The starting design is a 70-residue minibinder that lays three helices and a loop against its target, a YafO family toxin from a type II toxin-antitoxin system of Proteus.

Target sequence: MTQISIHPDIEYKTIANEYAHLLKLWKEDNILSNYLGSNGRWENNAKLCQSLISKIHIRMPLEPGWNKKIPQIQRKSNHYLVCCQHWLYPNRYQIIAIMSPNAHEIAKTSFLAVLEKRAEEFQNNF

Starting binder: GLSLDEYFELFFYFLKKSFPHFLSSDPDVARAQGRELFDEMYRRQGEPFLEQGVVAAAAVAADDNNDQNQ

Predicted starting complex, target first:
Amino acid sequence: MTQISIHPDIEYKTIANEYAHLLKLWKEDNILSNYLGSNGRWENNAKLCQSLISKIHIRMPLEPGWNKKIPQIQRKSNHYLVCCQHWLYPNRYQIIAIMSPNAHEIAKTSFLAVLEKRAEEFQNNF
Amino acid sequence: GLSLDEYFELFFYFLKKSFPHFLSSDPDVARAQGRELFDEMYRRQGEPFLEQGVVAAAAVAADDNNDQNQ
């Protein structure tokens, strides 16, 4: 049974619950929303990868959802839903950030240290 | 030009179409949710966000069978 929580300091707090709902449908029921895209594990950043942090490309409000015929792996955007899987309870996830706009540029900044801190907080919560 | 309140109304109309689960069933709560999100998106994205709202509203008005811009 998939459990998804939201970090208390999340960006775009007012819409974060919608993405949590969409993520739960995907993880639990394999129902992929047209607003969820490619899922990456941050292979280029060992610290984030070791912290079980992943990024999911998303559509934001005012953007059309991806055509459902486009395979998930090809659905790229400049907006990331960042989530973390718990190391001990693999059915537990937390949405720890919403990086928008210009997620790719934000990923080159000290904001990655914020992701590591938020993930650590989640991982230490049993 | 449009006022910020007019841009908000376009945004809120599109939001109801695009994210059907986002908004509360209570209309007053839903409008407050929409306003808070609009303000944050405008703060983070600036004037290009307002321009997106106009484009999105036009797309919704024409959207039944419109796949022309892949």

The binder's first helix covers the target's Pro61 and Leu62, and its third helix also meets Leu62. The second helix runs past target Tyr12, Thr14 and Ile15, while the loop before it rests on the target helix that carries Glu18. All structures and outcomes here are computed rather than measured, with changes in binding taken from how a structure prediction model rates each variant's interface. Each round makes a swap in the parent, the best design so far.

## Round 1: Phe11

What happens with isoleucine in place of Phe11, a first-helix residue that lies against the target's Pro61 and Leu62?

The swap is predicted to be neutral, and the parent stays. Isoleucine keeps Leu62 but no longer reaches Pro61. The binder's loop also shifts, with Phe22 giving up target Thr14 and Glu18 and touching Pro61. An aromatic ring seems optional at position 11.

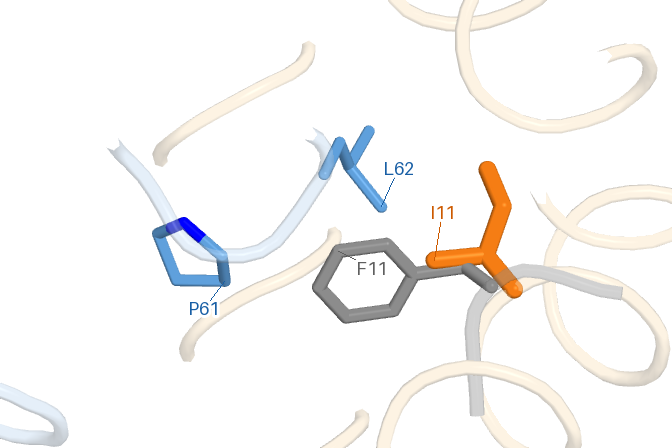
Isoleucine in place of Phe11 near target Pro61 and Leu62, with the old side chain gray, the new one orange and target residues blue. Each close-up shows one of several predicted models, with close polar atoms joined by dashes; the description keeps to bonds found in a majority of the models.

## Round 2: Glu40

Glu40, on the second helix, leans on target Tyr12 and hydrogen bonds to its backbone. How does glutamine fare in its place?

This variant is expected to be a weaker binder and is set aside. The model cannot place it reliably, so its contacts are unknown. Glutamine has nearly the same shape but no charge, which suggests that the carboxylate matters, perhaps as the better acceptor for a backbone NH.

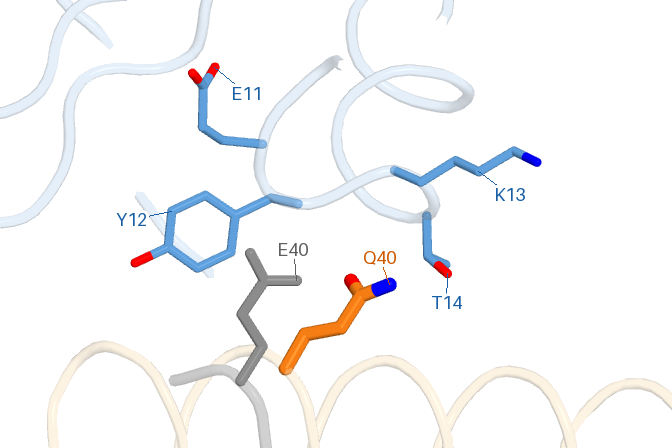
Glutamine in place of Glu40, with target Glu11, Tyr12, Lys13 and Thr14.

## Round 3: Phe49

From the third helix, Phe49 presses against target Leu62. What does asparagine do in its place?

The predicted effect is negative, so phenylalanine remains. No trustworthy bound structure emerges, but a small polar amide is plausibly a poor substitute for a broad nonpolar ring beside a leucine.

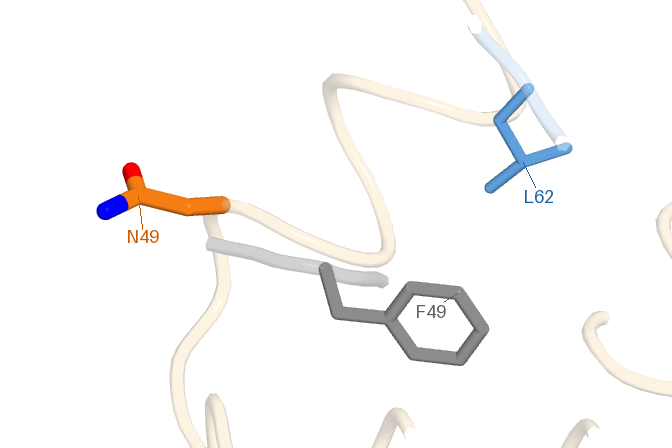
Asparagine in place of Phe49, laid onto the parent's pose beside target Leu62.

## Round 4: Phe22

The loop residue Phe22 touches target Thr14 and Ile15, and its backbone hydrogen bonds to target Glu18. What follows from putting alanine in its place?

The swap is predicted to be strongly beneficial, and this variant becomes the parent. Alanine keeps all those contacts. Nearby, binder His21 gains backbone and side-chain hydrogen bonds to Glu18, and binder Ser18 bonds to target Tyr35, although binder Glu36 leaves Thr14. The bulky ring probably keeps the loop from settling, so trimming it lets the neighbors engage.

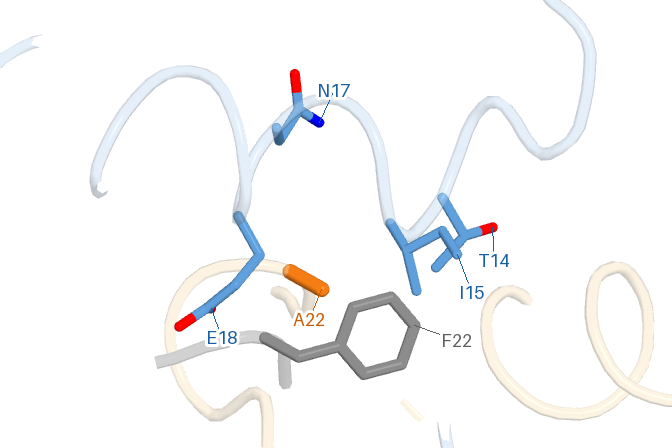
Alanine in place of Phe22, with target Thr14, Ile15, Asn17 and Glu18.

## Round 5: Phe19

In the new parent, the loop's Phe19 sits among target Ile15, Glu18, Tyr19, Tyr35, Met60 and Pro61. How does this site respond to methionine in its place?

Predicted affinity hardly moves, and the swap is not kept. Methionine reaches the same residues except Met60, while binder Ser18 loses its bond to Tyr35. A flexible nonpolar chain can apparently fill this largely hydrophobic site about as well as the ring.

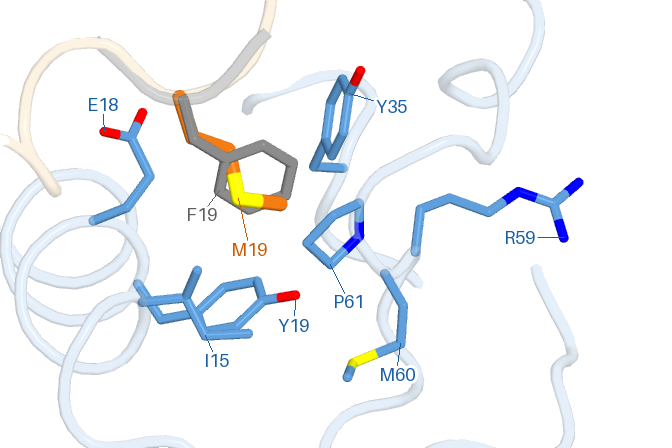
Methionine in place of Phe19, among target Ile15, Glu18, Tyr19, Tyr35, Met60 and Pro61.

## Round 6: Phe19

What about tryptophan in place of Phe19, facing that same cluster of target residues?

Tryptophan is expected to reduce affinity, so the parent stands. It touches everything phenylalanine does, but binder Leu15 parts from target Pro61, binder Arg44 from target Glu11, and binder Ser18 from target Tyr35. Methionine also loses that last bond, so it is unlikely to be the whole cause. More likely, the larger ring nudges the surrounding interface out of position.

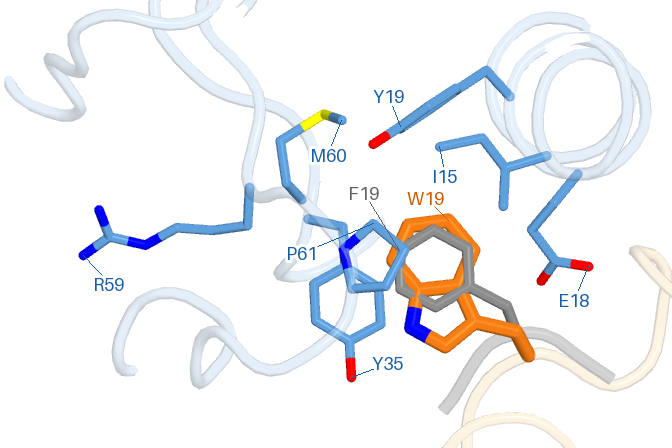
Tryptophan in place of Phe19, among target Ile15, Glu18, Tyr19, Tyr35, Met60 and Pro61.

## Round 7: Gln33

The backbone of Gln33, in the second helix, hydrogen bonds to target Thr14. What is the effect of serine in its place?

The change is predicted to be harmless, though it does not displace the parent. The bond survives, while binder Ala22 slips away from Thr14. A contact made through the main chain presumably depends little on the side chain attached to it.

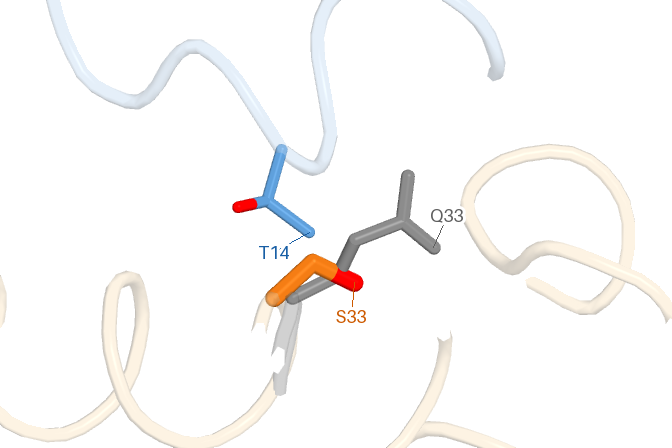
Serine in place of Gln33, beside target Thr14.

## Round 8: Pro20

Pro20, in the binder's loop, only grazes target Glu18. How does the design fare with tyrosine in its place?

It is expected to be a much weaker binder and is dropped. Tyrosine likewise just brushes Glu18, while binder Leu15 loses target Pro61 and binder Ala22 loses target Thr14. Proline restricts backbone rotation, so it may hold the loop in shape for its neighbors despite touching so little itself.

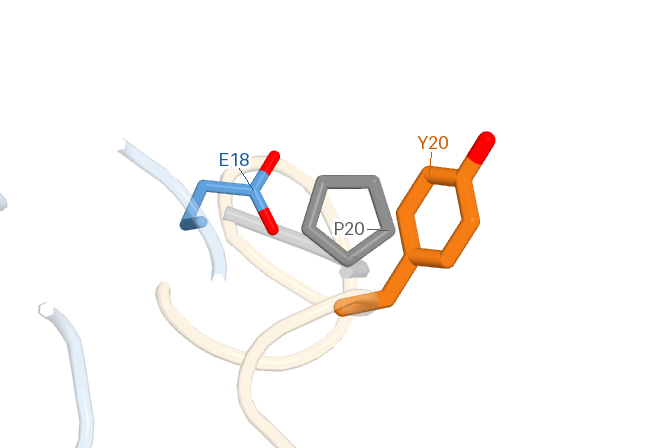
Tyrosine in place of Pro20, beside target Glu18.

## Round 9: Leu37

What comes of phenylalanine in place of Leu37, which nestles against target Tyr12, Thr14 and Ile15 from the second helix?

The swap is predicted to be highly deleterious, and leucine stays. The ring keeps those partners and adds target Pro61. However, binder Phe11 loses Pro61, binder Ser18 its bond to target Tyr35, and binder Ala22 its contact with Thr14. The added bulk seems to act as a wedge, reaching further at the expense of other residues.

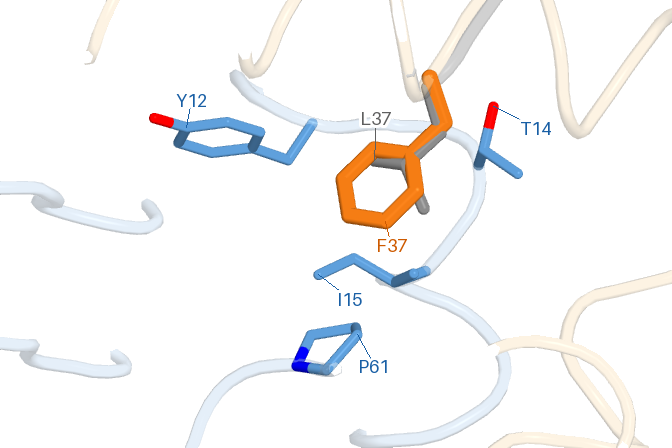
Phenylalanine in place of Leu37, with target Tyr12, Thr14, Ile15 and Pro61.

## Round 10: Arg44

Further along the second helix, Arg44 lies across target Glu11 and Tyr12. What changes with alanine in its place?

The predicted effect is roughly neutral, leaving the parent as it is. Alanine makes only glancing contact with target Tyr12 and Pro101. Arginine beside a glutamate can look important, but this one appears to contribute little.

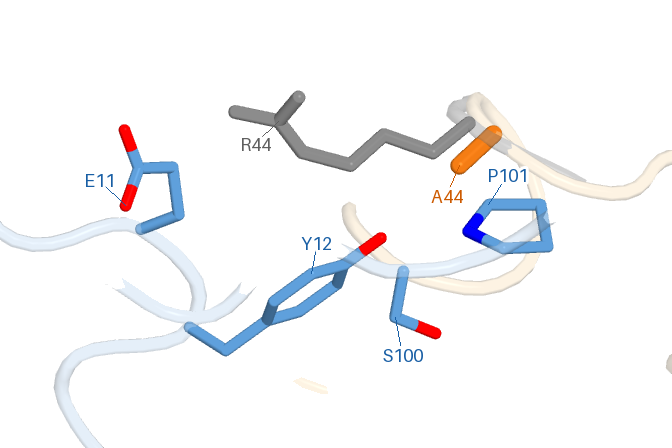
Alanine in place of Arg44, with target Glu11, Tyr12, Ser100 and Pro101.

## Round 11: Ser18

At the end of the first helix, Ser18 touches and hydrogen bonds to target Tyr35. How does arginine do in its place?

Arginine is expected to enhance affinity, and it joins Ala22 in a new parent. It rests on Tyr35 without the old bond and forms hydrogen bonds to the backbone of target Pro61, Leu62 and Glu63. Binder Ala22 loses target Ile15. The gain probably comes from arginine's long reach and its guanidinium tip, a good donor to the carbonyl oxygens that a loop leaves exposed.

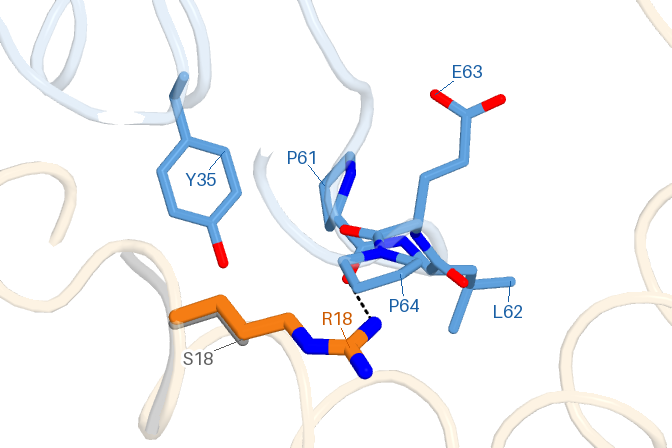
Arginine in place of Ser18, with target Tyr35 and Pro61 through Pro64.

## Round 12: Arg18

With the binder's Arg18 now spanning target Tyr35 and the backbone from Pro61 to Glu63, what does aspartate do in its place?

Aspartate is predicted to be harmful and is not carried forward. The bonds to that loop vanish, and the side chain scarcely meets target Glu18 and Tyr35. Gains elsewhere, including a bond from binder Gln45 to target Ser100, do not compensate. The likely reason is that a short, negative side chain can neither reach the carbonyls nor donate to them.

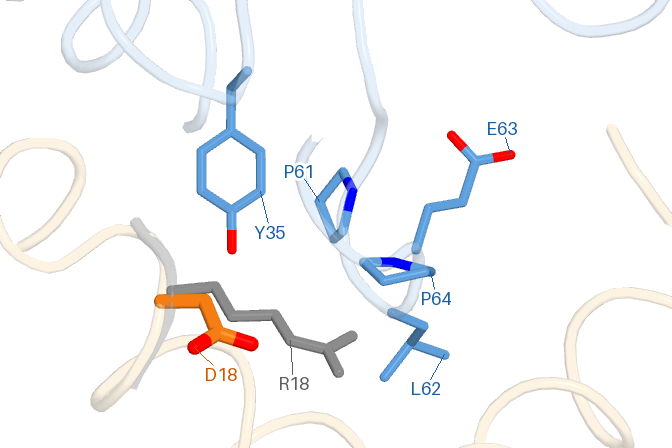
Aspartate in place of Arg18, with target Tyr35 and Pro61 through Pro64.

## Round 13: Gln52

Gln52, on the third helix, sits against target Leu62. What is the result of phenylalanine in its place?

The predicted effect is strongly negative, so glutamine is retained. Although a nonpolar ring might seem a natural partner for leucine, it finds no consistent contact with the target. It may not fit here, but the contacts alone do not explain so large a drop.

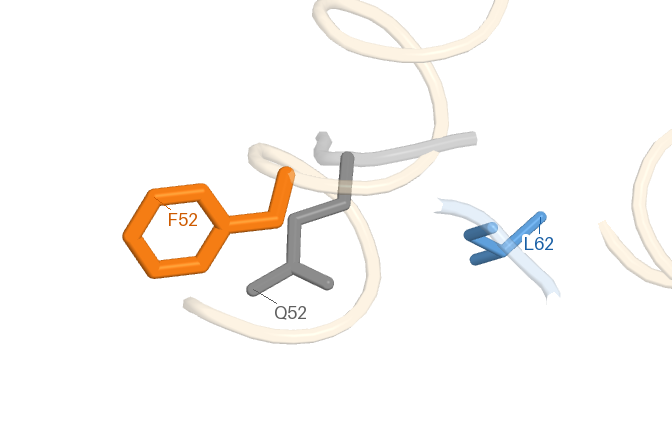
Phenylalanine in place of Gln52, beside target Leu62.

## Round 14: His21

The binder's His21, in the loop, touches and hydrogen bonds to Glu18 and the target's own His21, and its backbone also bonds to Glu18. What happens with isoleucine in its place?

Affinity is expected to fall, and the parent is unchanged. Isoleucine still touches both target residues and keeps the backbone bond, but the side-chain hydrogen bonds are gone. This polar patch evidently rewards a bonding partner more than nonpolar cover.

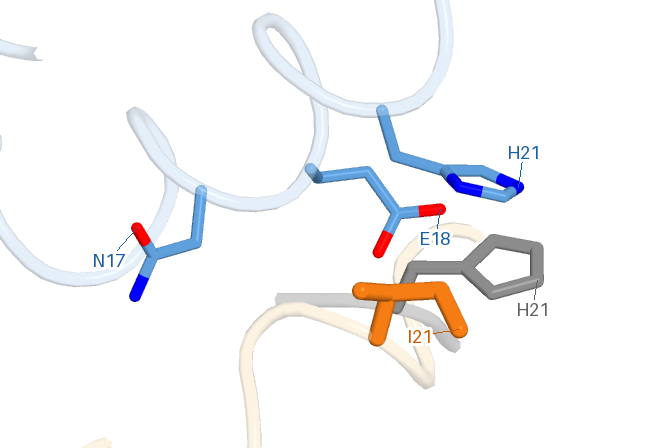
Isoleucine in place of binder His21, with target Asn17, Glu18 and His21.

## Round 15: Phe14

How does isoleucine fare in place of Phe14, a first-helix neighbor of target Leu62?

This swap is predicted to be neutral and is not adopted. Isoleucine maintains the contact, and binder Ala56 now meets Leu62 too. As at position 11, nonpolar character seems to matter more than the ring.

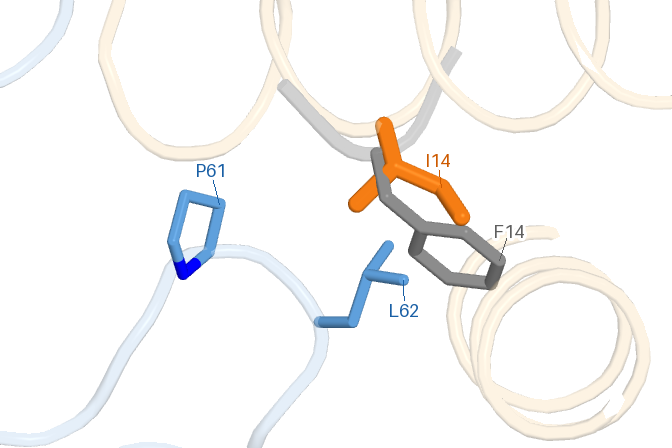
Isoleucine in place of Phe14, with target Pro61 and Leu62.

## Round 16: Arg18

What follows from isoleucine in place of Arg18, which lies on target Tyr35 and bonds to the target backbone from Pro61 to Glu63?

The swap is expected to reduce affinity sharply, so arginine stays. Isoleucine keeps Tyr35 but loses the hydrogen bonds, and new contacts from binder Phe14, Gln33 and Ala56 do not make up for it. As with aspartate, the missing bonds are the probable cause, though the contacts leave unclear why this loss is larger.

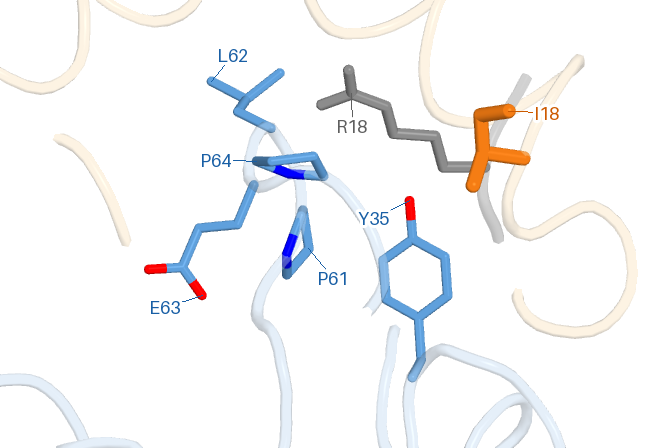
Isoleucine in place of Arg18, with target Tyr35 and Pro61 through Pro64.

## What the predictions favor

The best design is the parent from round 11, with alanine in place of Phe22 and arginine in place of Ser18. It is expected to be a far stronger binder than the start, and its interface is modelled with confidence.

Final binder: GLSLDEYFELFFYFLKKRFPHALSSDPDVARAQGRELFDEMYRRQGEPFLEQGVVAAAAVAADDNNDQNQ

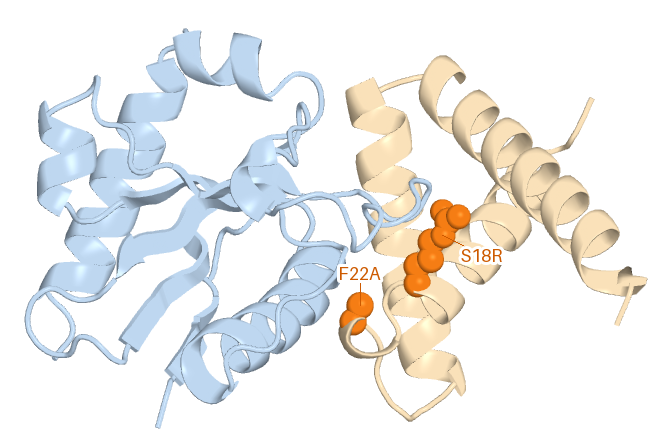
The whole final complex, with the target pale blue, the binder pale orange, and the changed side chains, Arg18 and Ala22, as orange spheres.

The predictions favor a binder that covers the target's Pro61 and Leu62 with nonpolar side chains. Phenylalanine or isoleucine serves at binder position 11 or 14, while position 49 prefers phenylalanine to asparagine. Size matters around target Ile15, where binder position 19 suits phenylalanine or methionine and position 37 suits leucine. Binder Leu15 and Met41 add to this nonpolar surface, though neither is varied here.

The favored polar contacts come from arginine at 18, reaching the backbone of the target's loop, histidine at 21, bonding to target Glu18 and His21, and glutamate at 40, meeting the backbone of target Tyr12. The binder's loop does best with proline at 20 and a small residue at 22, while positions 33 and 44 tolerate shorter side chains.

The predictions argue against removing those polar interactions, and against extra aromatic bulk: tryptophan at 19, tyrosine at 20, or phenylalanine at 22, 37 or 52.